# Varying a minibinder against an Mrr-like N-terminal domain

The binder covers a mostly helical surface of a bacterial restriction system protein containing an Mrr-like N-terminal domain. Aromatic side chains make up much of this surface, with polar and charged groups among them and a loop at one end.

Target sequence: MIKREELQDWVIAALKESGGSASIAEVARHIWINHENDLLASGELFFTWQYDMRWACTRLRERNIVQAAAESKRGIWTLSRL

Starting design, a 70-residue minibinder: QSLTEEEIAQIREYNAKLYEFLVETEQEKGIDPGSPPSNKRMLKKIDELKEEFSGVYKKIKEIEELAKQQ

The structures and binding outcomes here are all computed predictions, with no experimental measurements behind them.

The binder engages the target through two helices and their connecting loop. Its first helix runs past target Leu40, Phe46, Gln50 and Ala25, its loop reaches target Arg74, and its second helix returns over target Tyr51, Phe47 and Glu44. Each variant makes one substitution in the working design, meaning the best binder so far, and is compared with it.

## 1. Leu18Arg

Grafting Leu18Arg onto the starting design loosens its predicted grip. Leu18, in the first helix, rests against target Gln50. Arginine keeps that contact and adds a hydrogen bond, but binder Asn15 loses its hydrogen bond to target Trp49 and its backbone bond to Gln50, while binder Arg12 loses its salt bridge to target Glu36. These losses may outweigh the gains here and elsewhere. Leucine stays.

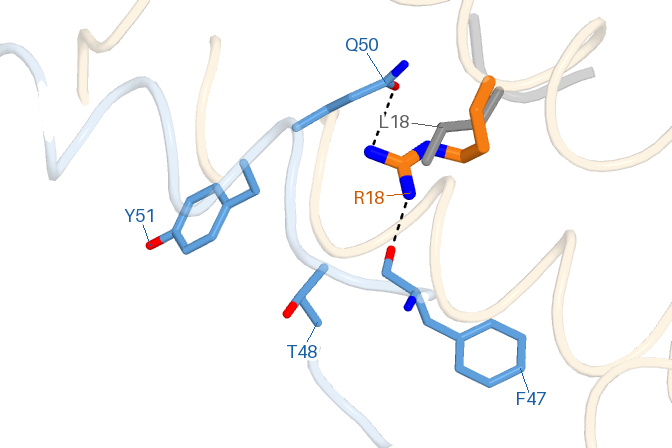
Leu18Arg beside target Phe47, Thr48, Gln50 and Tyr51, with the old side chain gray, the new one orange and target residues blue. The close-ups each come from a single predicted structure, whose polar contacts are dashed; only those that persist from model to model count as bonds in the text.

## 2. Leu18His

In the modelled complex, Leu18His is an affinity-reducing change. Histidine still lies against target Gln50, but contacts shift elsewhere: binder Thr25 gains a hydrogen bond to target Arg54 as binder Asn39 loses its own. A flat, polar ring may fit here less comfortably than leucine, which is retained.

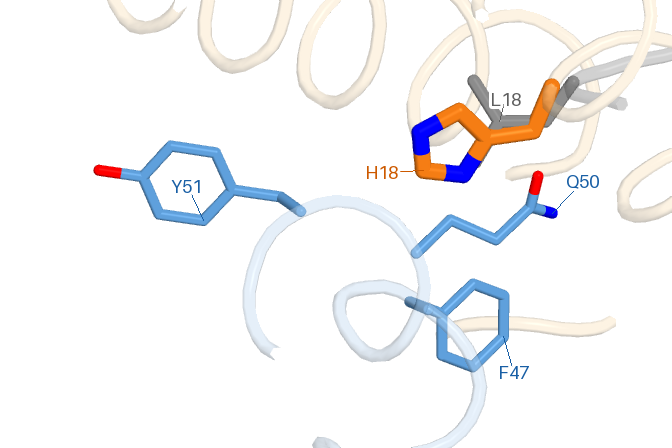
Leu18His with target Phe47, Gln50 and Tyr51.

## 3. Ile46Val

With Ile46Val in place, the binder is predicted to roughly match the working design. Ile46, in the second helix, only grazes target Phe47, Thr48 and Tyr51, and valine still brushes both rings. Removing a methyl group from such a loose contact probably costs little, even though some contacts lapse elsewhere. The substitution is not kept.

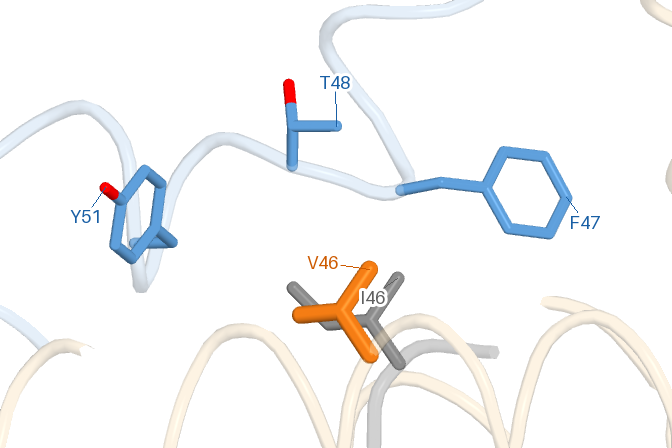
Ile46Val near target Phe47, Thr48 and Tyr51.

## 4. Tyr57Trp

Tyr57Trp pushes predicted binding downward. From the second helix, Tyr57 lies against target Glu44 and Phe47 and hydrogen-bonds to the glutamate. Tryptophan preserves the packing without that bond, and binder Lys50 loses both its salt bridge to Glu44 and its contact with Phe47. The larger ring seems to unsettle this cluster, and tyrosine stays.

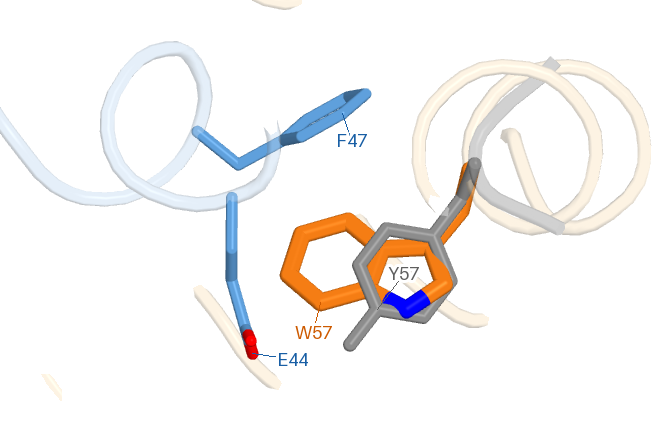
Tyr57Trp with target Glu44 and Phe47.

## 5. Lys61Arg

Lys61Arg seems not to matter for predicted binding. Either side chain forms a salt bridge from the second helix to target Glu44. Arginine adds some packing there, and binder Glu64 gains a hydrogen bond to that residue's backbone, but the shared positive charge appears sufficient. The working design is unchanged.

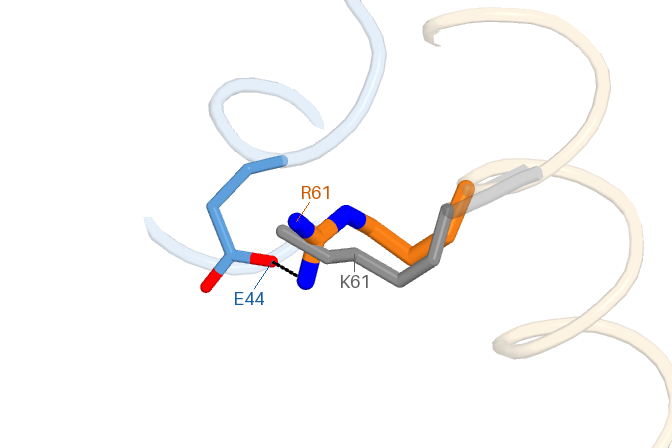
Binder Lys61Arg beside target Glu44.

## 6. Gly34Glu

Introducing Gly34Glu improves the working design's predicted grip. Gly34, in the binder's loop, makes only glancing contact with target Ile24 and Arg54. Glutamate lies against target Ile24 and Trp77, hydrogen-bonds to the tryptophan and forms a salt bridge with target Arg61.

In exchange, target Arg74 loses its hydrogen bonds to the backbone of binder Glu28 and Ile31, along with its salt bridge to binder Asp32. The trade probably pays because glutamate suits this mixed patch, offering methylene groups to the nonpolar surface and a carboxylate to the donors. Glu34 is carried forward.

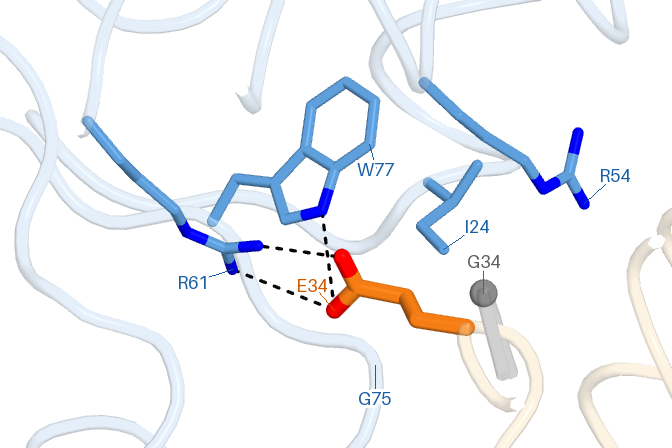
Gly34Glu among target Ile24, Arg54, Arg61, Gly75 and Trp77.

## 7. Leu18Asn

For the binder on its target, Leu18Asn is computed to lower affinity. Asparagine still touches target Gln50, and binder Tyr14 even gains contact with target Phe46, so the contacts do not explain the decline. Losing leucine's nonpolar surface is one possible cause. The variant is set aside.

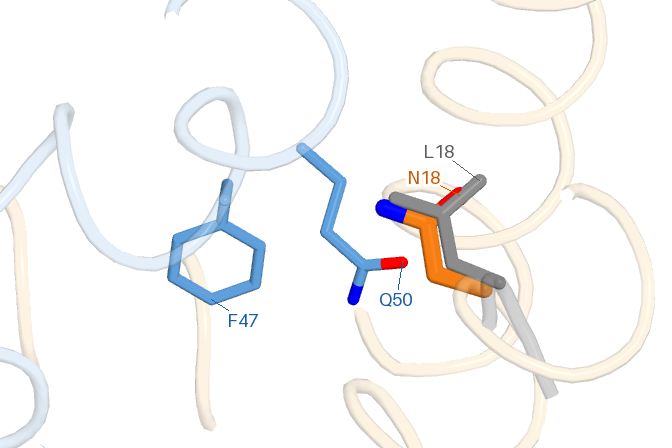
Leu18Asn with target Phe47 and Gln50.

## 8. Leu18Phe

Carrying Leu18Phe, the binder is expected to underperform the working design. The ring maintains contact with target Gln50, but binder Met42 shifts from Gln50 to target Arg54. Among other rearrangements, binder Tyr19 loses its hydrogen bond to the backbone of target Ala25, and binder Glu34 its packing against target Trp77. Hydrophobicity alone seems insufficient at position 18, where size and shape probably count too. Leucine remains.

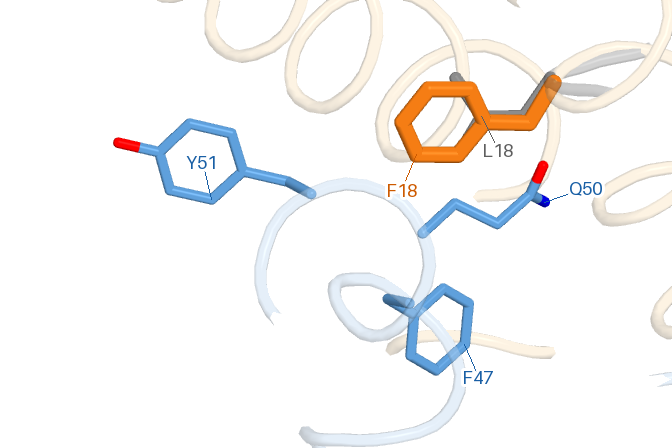
Leu18Phe beside target Phe47, Gln50 and Tyr51.

## 9. Ile60Val

Ile60Val moves predicted binding upward. Both side chains, late in the second helix, sit against target Gly43 and Phe47, so the contacts offer no explanation. A smaller residue might settle more easily where glycine leaves the target's backbone exposed, but that is conjecture. Val60 joins the working design.

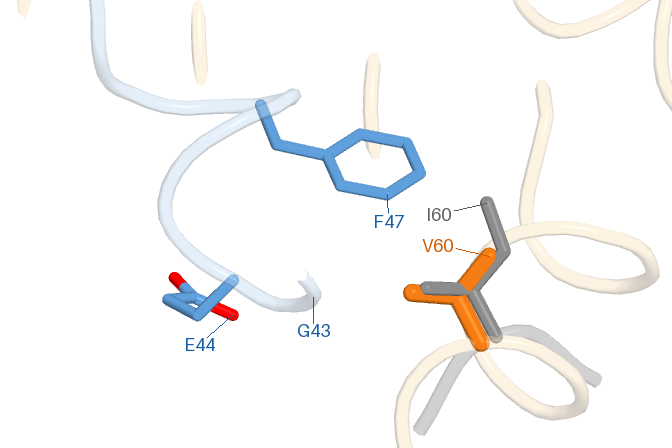
Ile60Val with target Gly43, Glu44 and Phe47.

## 10. Tyr57Leu

Tyr57Leu seems to hurt binding in the model. Leucine keeps tyrosine's contact with target Phe47 but neither touches nor hydrogen-bonds to target Glu44. Binder Asn15 also loses packing against target Trp49. As with tryptophan, covering the phenylalanine without bonding to the glutamate appears inadequate, and Tyr57 is retained.

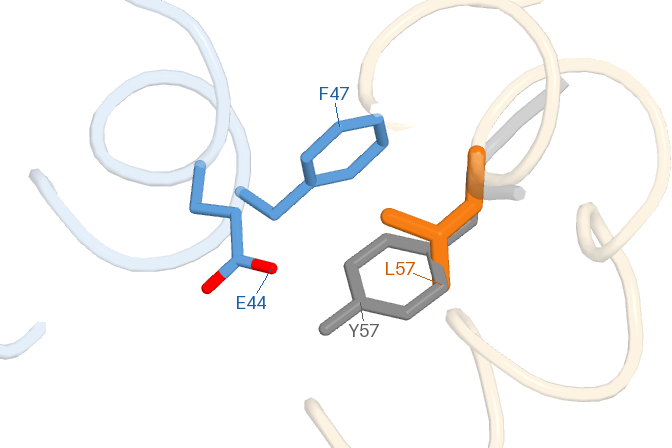
Tyr57Leu beside target Glu44 and Phe47.

## 11. Tyr57Lys

Putting Tyr57Lys into the working design weakens its predicted hold. Lysine could in principle pair with target Glu44, yet here it only lies against target Phe47, while packing is gained and lost elsewhere. Tryptophan, leucine and lysine all forfeit the hydrogen bond to Glu44, which suggests that the placement of tyrosine's hydroxyl matters. Tyrosine stays.

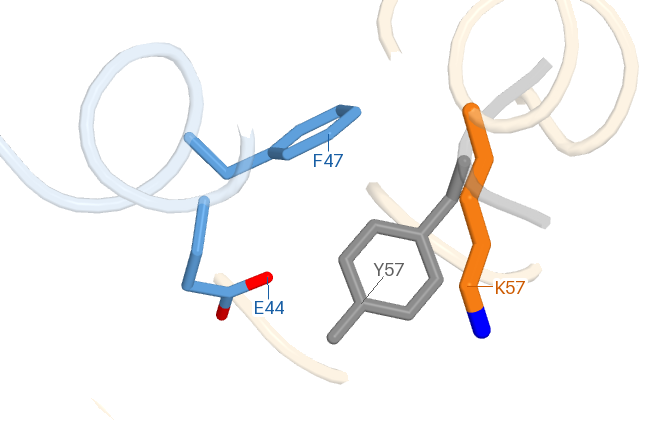
Tyr57Lys with target Glu44 and Phe47.

## 12. Lys61Arg

In a binder that now carries Glu34 and Val60, Lys61Arg is predicted to be affinity-neutral. The salt bridge to target Glu44 survives and nothing else is gained or lost, again suggesting that either positive side chain serves. Lysine is kept.

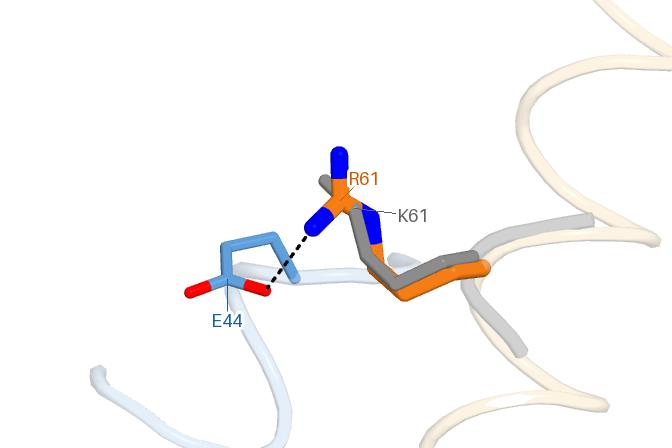
Binder Lys61Arg with target Glu44.

## 13. Leu22Tyr

With Leu22Tyr, the binder falls short of the working design in predicted binding. Leu22, in the first helix, skims target Ile24, Ala25, Ala28, Gln50 and Arg54. Tyrosine presses against Ile24 and Arg54, and other binder residues also gain contacts with that arginine. However, binder Tyr19 and Glu26 lose their hydrogen bonds to the backbone of Ala25, and Glu26 also lets go of target Ser23. Filling the space apparently displaces useful polar contacts, and the variant is dropped.

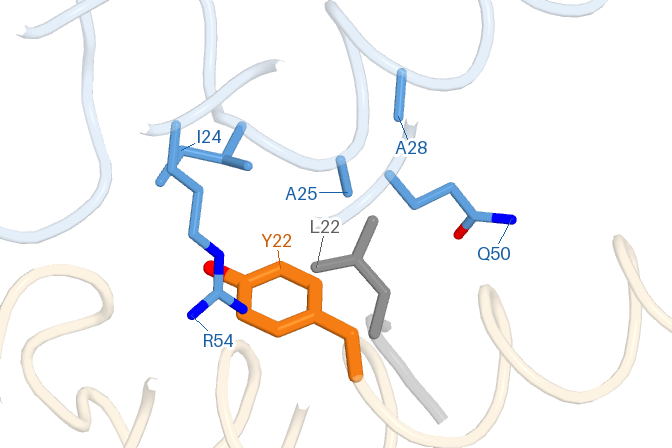
Leu22Tyr among target Ile24, Ala25, Ala28, Gln50 and Arg54.

## 14. Ile11Leu

Ile11Leu shifts computed binding upward. Ile11, in the first helix, nestles against target Leu40 and Phe46. Leucine keeps both and reaches target Phe47, although binder Asn15 loses packing against target Phe46 and Trp49. The gain could reflect that extra reach, or the removal of a beta-branched side chain, which helices accommodate less readily. Leu11 is carried forward.

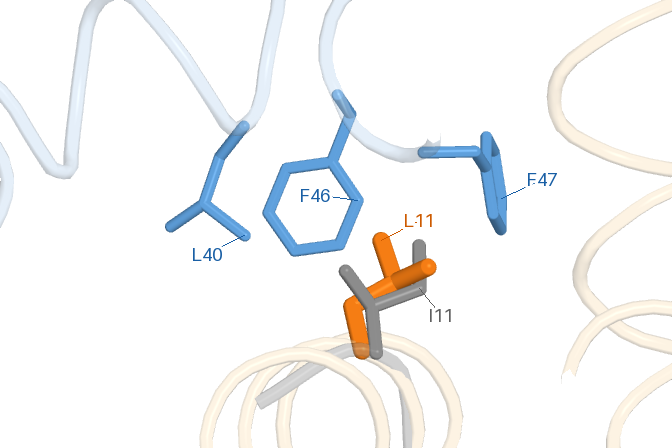
Ile11Leu with target Leu40, Phe46 and Phe47.

## 15. Tyr14Phe

Tyr14Phe appears to make little difference to predicted binding. Tyr14, in the first helix, rests on target Phe47 and hydrogen-bonds to its backbone. Phenylalanine gives up the bond, keeps the ring contact and adds one with target Phe46. Either the hydroxyl contributes little or the new packing compensates. Tyr14 remains.

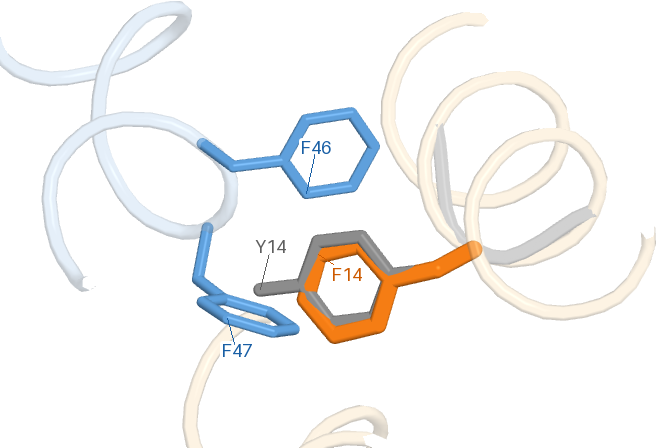
Tyr14Phe beside target Phe46 and Phe47.

## 16. Leu11Ala

Grafting Leu11Ala onto the working design leaves its predicted grip about the same. Alanine touches target Phe46 but no longer reaches Leu40 or Phe47. That argues against extra reach as the reason leucine outranks isoleucine. A better inference is that leucine and alanine both suit the helix and lack isoleucine's beta branch. Leucine is kept.

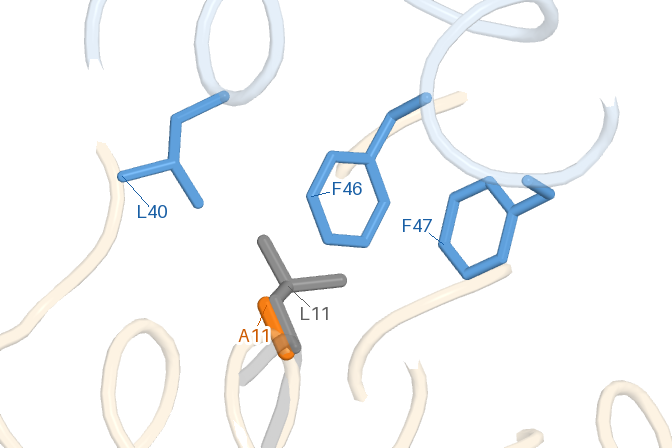
Leu11Ala with target Leu40, Phe46 and Phe47.

## 17. Met42Tyr

In the modelled complex, Met42Tyr is an affinity-neutral change. Met42, in the second helix, spans target Gln50 and Tyr51. Tyrosine holds on to Tyr51 and exchanges Gln50 for target Arg54, while binder Leu22 gains contact with target Ala25. The exchange looks roughly even, and methionine stays.

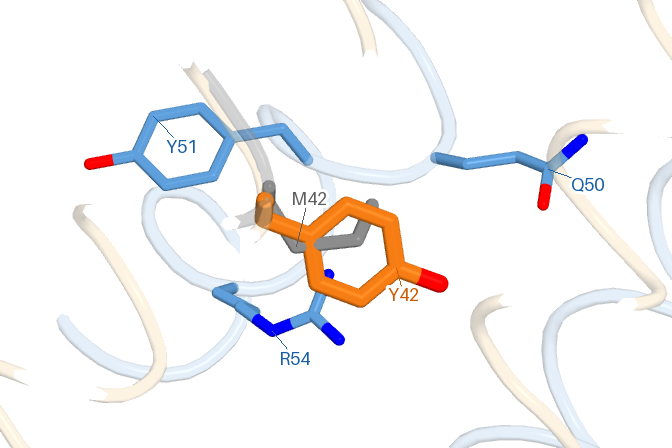
Met42Tyr beside target Gln50, Tyr51 and Arg54.

## What this target wants from a binder

The best design overall is Ile11Leu/Gly34Glu/Ile60Val. It ranks far above the start in predicted binding, and its interface is modelled with confidence.

Final sequence: QSLTEEEIAQLREYNAKLYEFLVETEQEKGIDPESPPSNKRMLKKIDELKEEFSGVYKKVKEIEELAKQQ

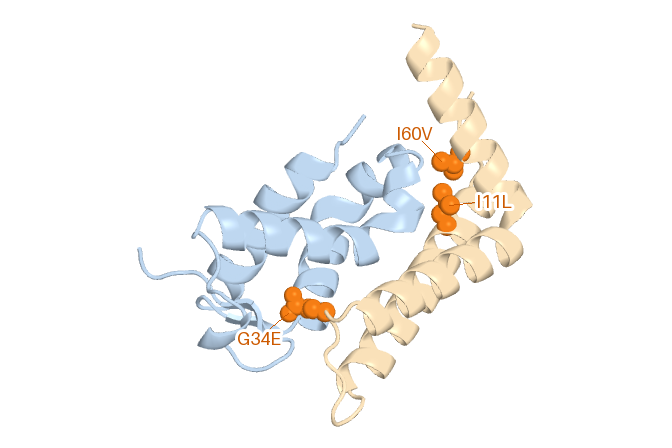
The whole final complex, with the target pale blue, the binder pale orange and the Ile11Leu/Gly34Glu/Ile60Val side chains as orange spheres.

The predictions favor leucine at binder position 18 against target Gln50, tyrosine at 57 to cover target Phe47 and bond to Glu44, and glutamate at 34 to engage target Ile24, Arg61 and Trp77. They prefer valine to isoleucine at binder position 60, and a helix-friendly leucine or alanine at 11. Binder Asn15, Tyr19 and Glu26 supply hydrogen bonds along the first helix, though they are never substituted and their importance is only inferred.

There is more freedom elsewhere in the binder: tyrosine or phenylalanine at 14, methionine or tyrosine at 42, isoleucine or valine at 46, and lysine or arginine at 61. The predictions disfavor polar or aromatic replacements at 18, a bulky tyrosine at 22, and replacements at 57 that give up the hydrogen bond to target Glu44. Added bulk is best judged by what it displaces as well as by what it touches.